User: The target is a bacterial YgjP-like metallopeptidase domain-containing protein: MNELEFNYQVRKSAGRKTLTIVVHPDNRVVVRAPSTYPQKNIMQFVEKKSDWIRKAIRDNLQRDQHGQARRFETGDKLLYLGKEYILRVERGNSSQVILRDENICVRLPMMAAAAPEPSVVKEHLLKWYQRCALAKVSEKVPVYTHQIGVNPRIVTVKSLKSRWGSCSIHGRISLAWHIIMAPERILDYLIVHELCHIVHHNHSAQYWNLVATILPDHRQSRKWLRENGNRLKL

The starting design is a 76-residue minibinder: MKKPFSLGGNPIAILYFKDEKTGLLSFKPFIFKNKESYEAYKEKMKDNADKFLNVPFFDGVDSEEFKKKRKKFLKK

Structure prediction before any mutation:
């Protein structure tokens, strides 16, 4: 049995001060390092963490096996703010997506009785989720920027493949629109997580003290994301 | 839950952007010291209303009228 069953990429940057291993949901393993960090030490660190990396890969594979292919038809289960809704595809006068009772209703102007293409339903849901995410995040960010004492340059909601958010050195914040599927306290955590990076560029003790000052229960939110993050997909 | 529109009485503005080519949605928040600075900002930005949704009355961000305007802007 091979003890090291994965490949990894090394990405160096001038602005980093720490060595970090990221195992992406698609099982890409990326090591982020300072530009001057010795390659030998990177290799030793990866070897030391190899059991952890293999576990993360196995966990990704197990989570993928539990997911079913989404059909984008009436009856599909969809998440919104941590609650499970049922997709309803309906005929309407114009295109819209609305929440009604226990349903997310996708209404389309259809001339025939034929069911719409799944890709059309998916496109409307995708745009609706993105708009909802931007709206909710834009309502929350000013509250947290005031509490933390920061001012982000811009906040963008988009698809991110390997993370829920990022913060550039200049205060440009990106957030994955998928976070709108999570409970609202998880949205709060992810927003605070990125805003605190404007103050502290790494995950130092000072960084976590700041996060804890704003959200004392942040560890519970991190746990939730580890256990449920793979469910935040369309 | 706290309302995001008023933080200790400070006026807030949010500029919403939609990239025409990519469809990416983004925003910039602004918190002003007082109404005077907010009104000065509003005057400076009036010529850019075509490019983005300017919310010069963010103290009404939770109003149904504003939510409808935001929804319409973001939907396009």
């Amino acid at each position: 049995m091979n003890e090291l069953e994965f490949n990894y990429q090394v990405r160096k940057s001038a602005g980093r001060k720490t060595l970090t291993i990221v195992v992406h949901p698609d099982n890409r393993v990326v090591v982020r390092a300072p530009s001057t960090y010795p390659q030998k030490n990177i290799m030793q660190f990866v070897e030391k963490k190899s059991d952890w990396i293999r576990k993360a890969i196995r966990d990704n594979l197990q989570r993928d096996q539990h997911g079913q292919a989404r059909r984008f038809e009436t009856g599909d289960k969809l998440l919104y703010l941590g609650k499970e809704y049922i997709l309803r595809v309906e005929r309407g006068n114009s295109s819209q997506v609305i929440l009604r009772d226990e349903n997310i209703c996708v209404r389309l102007p259809m001339m025939a009785a034929a069911a719409p293409e799944p890709s059309v339903v998916k496109e409307h849901l995708l745009k609706w989720y993105q708009r909802c995410a931007l709206a909710k995040v834009s309502e929350k960010v000013p509250v947290y920027t005031h509490q933390i004492g920061v001012n982000p340059r811009i906040v963008t909601v988009k698809s991110l493949k390997s993370r829920w958010g990022s913060c550039s050195i200049h205060g440009r914040i990106s957030l994955a629109w998928h976070i709108i599927m999570a409970p609202e306290r998880i949205l709060d955590y992810l927003i605070v997580h990125e805003l605190c990076h404007i103050v502290h560029h790494n995950h130092s003790a000072q960084y976590w003290n700041l996060v804890a000052t704003i959200l004392p229960d942040h560890r519970q939110s991190r746990k939730w994301l580890r256990e449920n993050g793979n469910r935040l997909k369309l | 839950m706290k309302k995001p529109f008023s933080l200790g009485g400070n006026p807030i503005a949010i500029l919403y952007f939609k990239d025409e080519k990519t469809g990416l949605l983004s925003f910039k928040p602004f918190i002003f010291k007082n109404k005077e600075s907010y009104e000065a900002y509003k005057e400076k930005m009036k010529d850019n209303a075509d490019k983005f949704l300017n919310v010069p009355f963010f103290d009404g961000v939770d109003s149904e009228e504003f939510k409808k305007k935001r929804k319409k802007f973001l939907k396009k």

Where do they meet?

Model: The target offers a helical face from Gln130 to Gln147, a loop at Pro152 and Arg153, and a strand from Ile154 to Lys158. The binder's second strand pairs with that strand, while its first strand, loops and second helix meet the helical face. Every structure and binding outcome here comes from computation, with nothing measured.

Mutations are always in the binder. Each candidate is compared with the template, the best design so far.

User: What do Asn10Phe, Leu24Asp and Phe73Ile do?

Model: The predicted effect is neutral. Phe10 gains contact with target His146, Asp24 lies against target Lys158 as leucine did, and position 73 stays off the interface. Binder Phe66 reaches target Glu139, but Leu74 and Lys75 leave target Arg131, so gains and losses may cancel. The template stays.

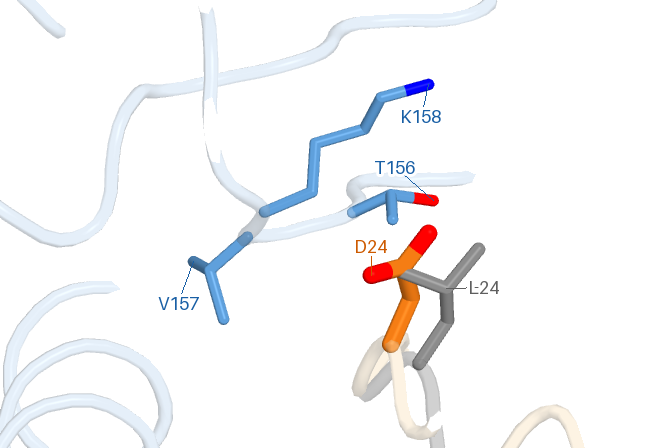
Leu24Asp beside target Thr156, Val157 and Lys158, with the old side chain gray, the new one orange and target residues blue. These views use one predicted model apiece and draw its polar contacts as dashes; the description keeps to bonds found in a majority of the models.

User: How about Phe66Ile, Phe73Ile and Lys75Asn?

Model: This candidate is predicted to improve binding greatly and becomes the template. Positions 66 and 73, in the second helix, have no steady target contact before or after. Lys75 loses its hydrogen bond to the backbone of target Ser95, and Asn75 only grazes target Arg131. Binder Phe58 gains target Val143 and Leu74 trades Arg131 for Ala135, while Arg70 loses its salt bridge to target Glu139.

Removing a positive charge near Arg131 may help, but the contacts do not readily explain so large a gain.

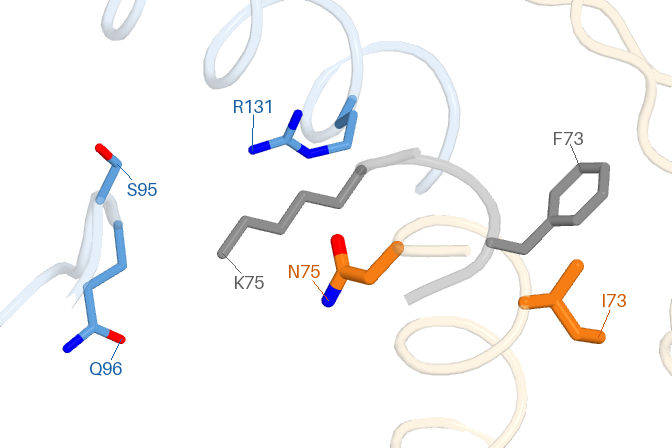
Lys75Asn and Phe73Ile with target Ser95, Gln96 and Arg131.

User: And Phe27Leu with Leu74Phe?

Model: The pair underperforms badly in silico, with no reliable binding pose. In the template, Phe27 sits on the second strand among target Leu134, Val137, Ser138, Val141 and Val155, and hydrogen-bonds backbone to backbone with Val155. Leucine may underfill this mostly hydrophobic pocket, though the larger ring at 74 could also crowd target Leu134 and Ala135.

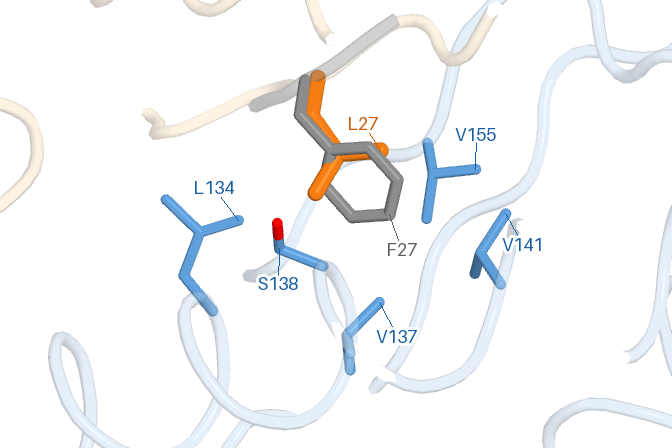
Phe27Leu with target Leu134, Val137, Ser138, Val141 and Val155.

User: What about Lys2Glu, Leu25Arg and Phe27Arg?

Model: They are expected to hurt severely, and the model cannot place the binder confidently. Lys2 has no steady target contact, but Leu25 rests on target Gln130, Arg131 and Leu134 and pairs its backbone with Val157. Arginines at 25 and 27 would bury charge against nonpolar surface and add positive charge near Arg131, both probably costly.

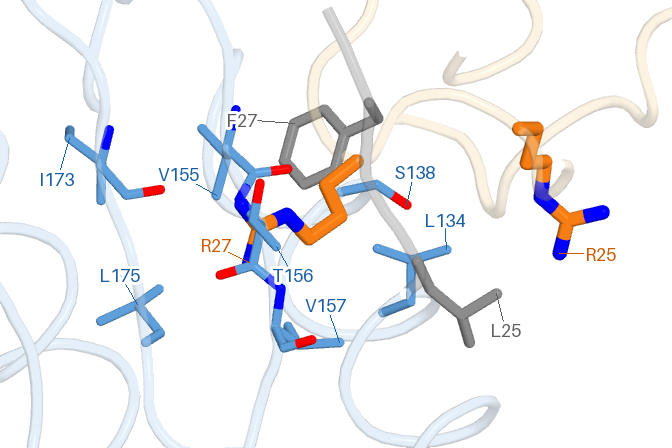
Phe27Arg and Leu25Arg, overlaid on the template's pose, near target Leu134, Ser138, Val155 and Val157.

User: How do Asn10Gln, Tyr16Trp and Phe58Leu fare?

Model: The predicted effect is strongly negative. On the first strand, Trp16 still touches target Leu134 and Ser138 but lacks tyrosine's hydrogen bond to Ser138. Leu58 gives up the loop's contact with target Pro142 and Val143, and Gln10 merely brushes target His146. Binder Leu25 also slips off Gln130 and Arg131. Any of these losses may contribute.

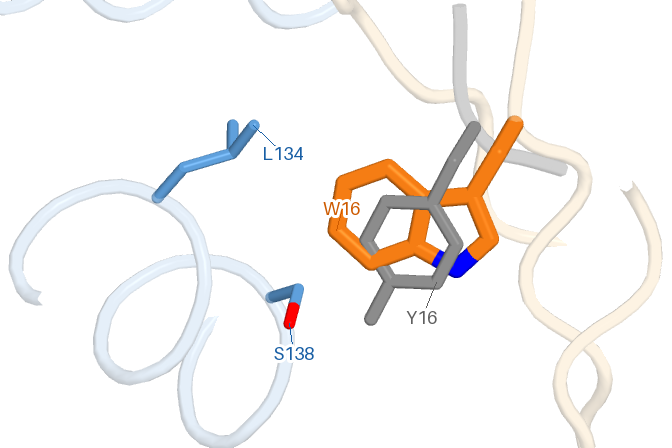
Tyr16Trp with target Leu134 and Ser138.

User: What happens with Phe5Met, Phe27Tyr and Ile31Met?

Model: They are predicted to impair binding sharply, leaving no trustworthy pose. Tyrosine adds only a hydroxyl, but the pocket around binder Phe27 may lack room or a partner for it. The methionines also replace residues that touch target His146, and Gln147 too in Phe5's case, so the cause is not isolated.

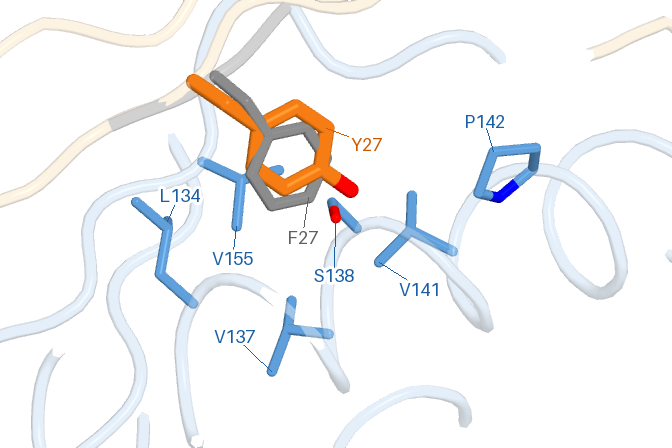
Phe27Tyr with target Leu134, Val137, Ser138, Val141, Pro142 and Val155.

User: And Ser6Gln, Arg70Leu and Leu74Phe?

Model: This candidate plainly underperforms in silico. Leu70 touches target Leu134 and Ala135 but loses arginine's contact with Glu139 and hydrogen bond to Ser138. Phe74 keeps target Leu134 and loses Ala135, while Gln6 gives up a faint touch on target His146. The lost polar contacts may matter. Since a pose survives with Phe74 here, Phe27Leu looks the likelier cause of the earlier collapse.

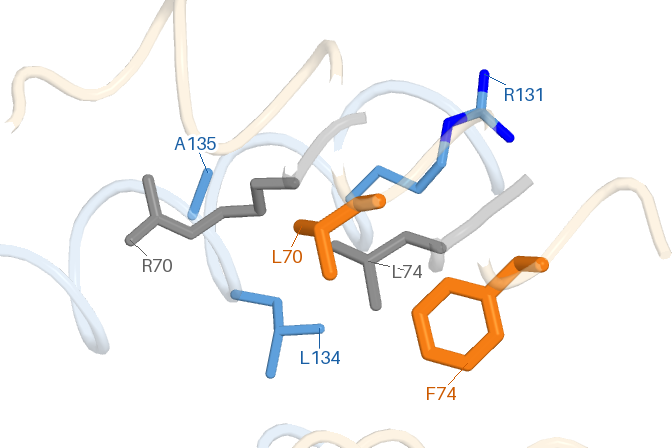
Arg70Leu and Leu74Phe near target Arg131, Leu134 and Ala135, with the template overlaid on the new pose.

User: What of Phe27His, Arg70Lys and Leu74Val?

Model: The predicted effect is heavily negative, and no convincing complex forms. Histidine puts a smaller, polar ring in the hydrophobic pocket. Lys70 keeps the charge but may miss arginine's hydrogen bond to target Ser138, and Val74 has less reach toward target Leu134 and Ala135.

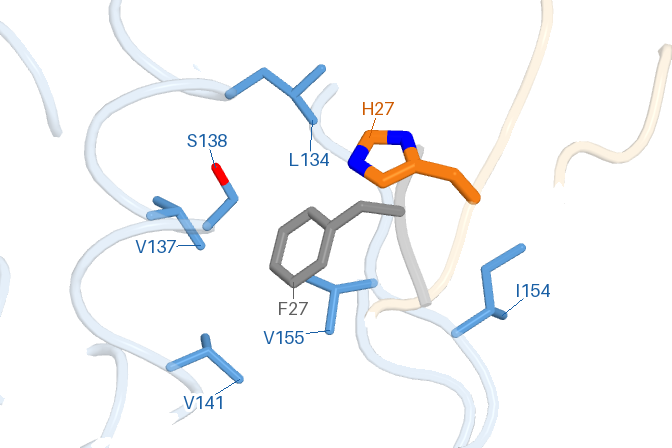
Phe27His, overlaid on the template's pose, among target Leu134, Val137, Ser138, Val141, Ile154 and Val155.

User: How does Tyr16Trp do alongside Asp62Tyr?

Model: The pair is expected to hurt a great deal. Tyr62 removes a like-charge encounter with target Glu139, and binder Arg70 regains its salt bridge there. Yet Trp16 again lacks the hydrogen bond to target Ser138, and binder Leu25 loses Gln130, Arg131 and its backbone bond to Val157. Leu25 loosens in both tryptophan candidates, suggesting that the bulkier ring disturbs the neighboring strand.

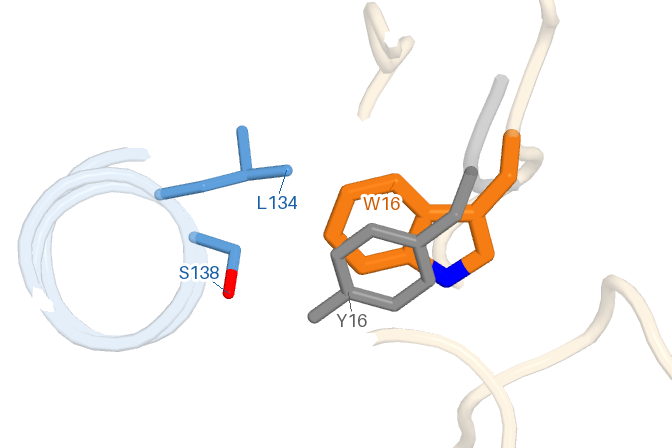
Tyr16Trp beside target Leu134 and Ser138.

User: What about Leu25Ile, Phe27Trp and Lys28Arg?

Model: Binding is predicted to be badly impaired, with no dependable pose. Each swap keeps its chemical class, but all fall on the strand that pairs with the target. Tryptophan may overfill the pocket, isoleucine's branching may fit less well against target Leu134, and Arg28 alters a contact with target Ile154.

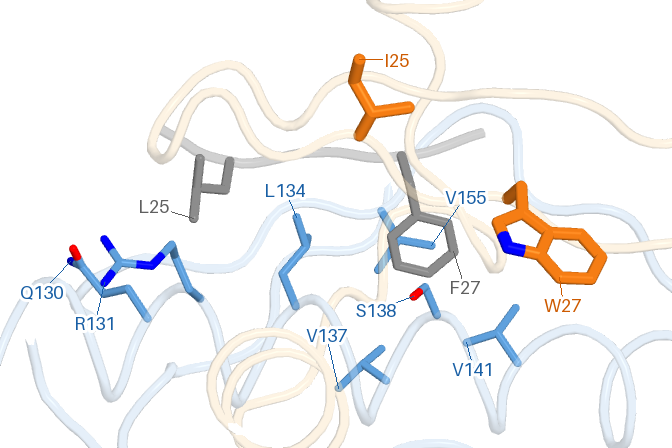
Phe27Trp and Leu25Ile, overlaid on the template's pose, near target Gln130, Arg131, Leu134, Val141 and Val155.

User: And Phe5His with Leu74Ile?

Model: This candidate clearly outperforms in silico, so it becomes the template. Ile74 keeps target Leu134 and Ala135 and adds Arg131. His5, in a loop, keeps target Gln147 but leaves His146, and binder Lys18 now sits near the like-charged Arg131. A snugger fit of isoleucine against the target helix is plausible, though neither mutation is tested alone.

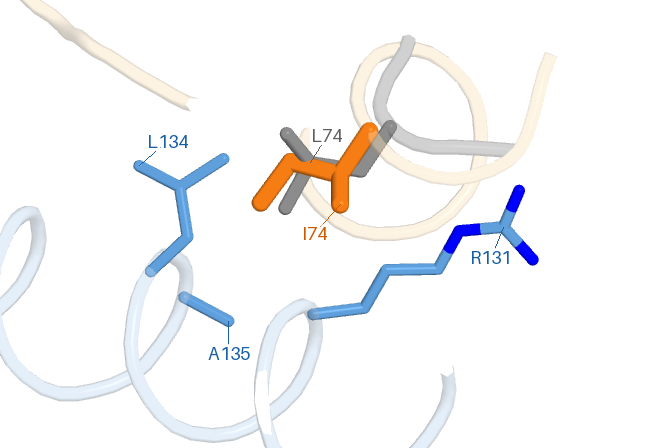
Leu74Ile with target Arg131, Leu134 and Ala135.

User: What do Lys28Glu and Lys67Gly do?

Model: They are expected to hurt markedly, and the pose becomes uncertain. Lys28 now lies against target Arg153, where glutamate might seem attractive, and Lys67 only skims target Glu139. The contacts explain little, although glycine could destabilize the binder's second helix.

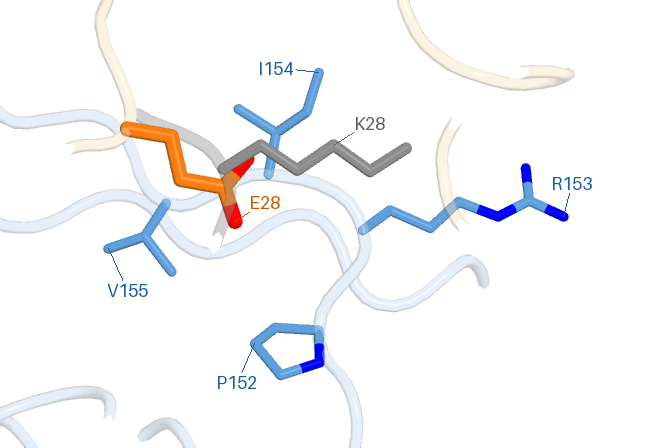
Lys28Glu with target Pro152, Arg153, Ile154 and Val155.

User: How about Tyr16Val and Phe27Val?

Model: The predicted effect is strongly negative, with no credible placement. Valine suits strands, but replacing both rings probably leaves a gap over target Leu134 and Ser138, and it removes the hydroxyl that bonds to Ser138.

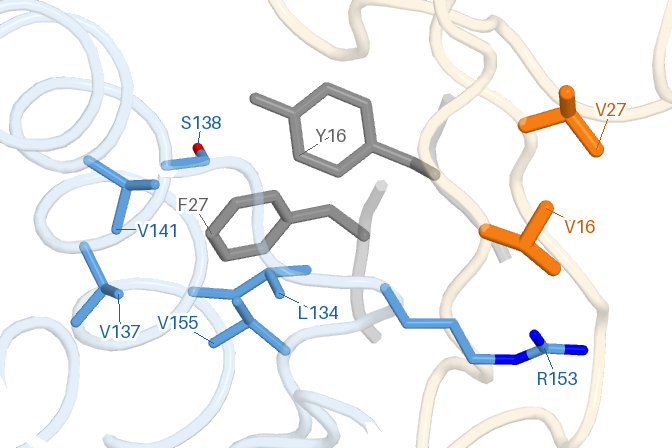
Phe27Val and Tyr16Val, overlaid on the template's pose, near target Leu134, Val137, Ser138, Val141 and Val155.

User: And Tyr16Trp, Phe27Pro and Arg70Leu?

Model: The candidate underperforms severely in silico and has no settled pose. Proline lacks the backbone NH used in strand pairing and would leave much of the pocket empty. The other mutations remove the side chains that hydrogen-bond to target Ser138.

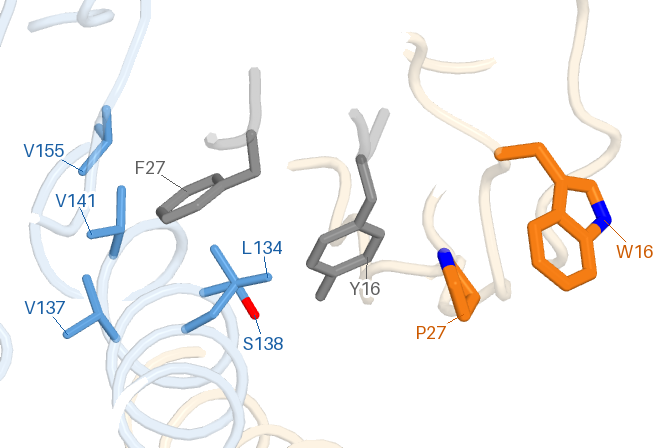
Phe27Pro and Tyr16Trp, overlaid on the template's pose, near target Leu134, Val137, Ser138, Val141 and Val155.

User: What happens with Lys28Glu, Phe58Leu and Ile74Trp?

Model: They are predicted to impair binding greatly, and no reliable pose emerges. Tryptophan may be too bulky where Ile74 meets target Arg131, Leu134 and Ala135. The other two mutations also appear in earlier unfavorable candidates, so the blame cannot be assigned.

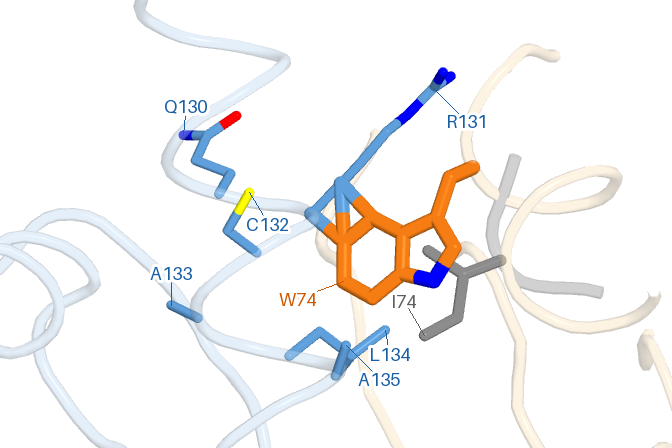
Ile74Trp near target Gln130, Arg131, Leu134 and Ala135.

User: What about Ser26Leu and Gly60Ile?

Model: Both together are expected to hurt considerably, leaving the pose in doubt. Ser26 touches target Ile154 and hydrogen-bonds to Thr156, which a leucine side chain cannot do. Gly60 barely reaches target Val143, and isoleucine there may strain the binder's loop.

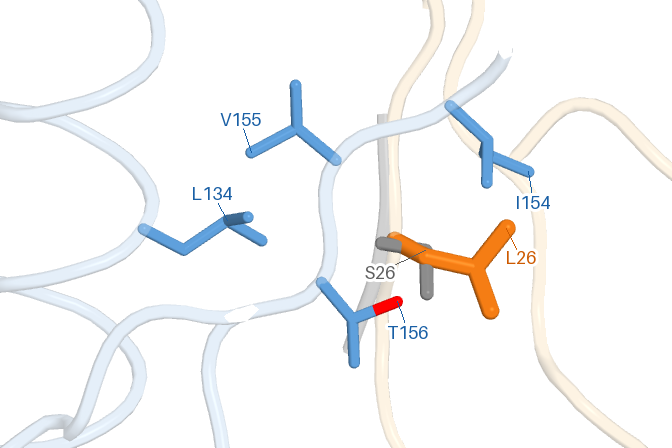
Ser26Leu with target Leu134, Ile154, Val155 and Thr156.

User: Which design comes out best?

Model: The one carrying Phe5His, Phe66Ile, Phe73Ile, Leu74Ile and Lys75Asn. It far outperforms the start in silico and has a confidently modelled interface: MKKPHSLGGNPIAILYFKDEKTGLLSFKPFIFKNKESYEAYKEKMKDNADKFLNVPFFDGVDSEEIKKKRKKIINK

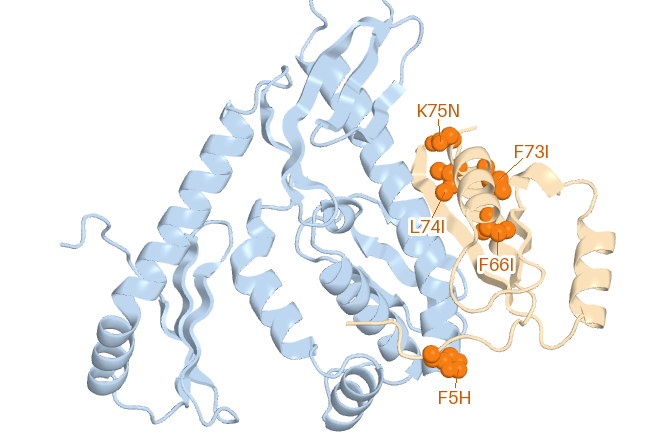
The final complex, with the target pale blue, the binder pale orange and side chains that differ from the start as orange spheres.

User: What does this target want from a binder?

Model: The predictions favor a strand paired with target Val155 and Val157, carrying Leu25 against Leu134, Ser26 bonded to Thr156, and Phe27 in the pocket between helix and strand. Every candidate that replaces Phe27 loses its pose, though each carries other mutations too.

Around this core, they favor Tyr16 and Arg70 as hydrogen-bonding partners for target Ser138, Phe58 over Pro142 and Val143, and a medium aliphatic residue such as Ile74 against Arg131, Leu134 and Ala135. Peripheral binder positions 5, 66, 73 and 75 accept change.

They argue against altering the size or polarity of residue 27, placing tryptophan at 16 or 74, and putting proline in the pairing strand. Glycine in the second helix and glutamate at 28 also look risky, on less direct evidence.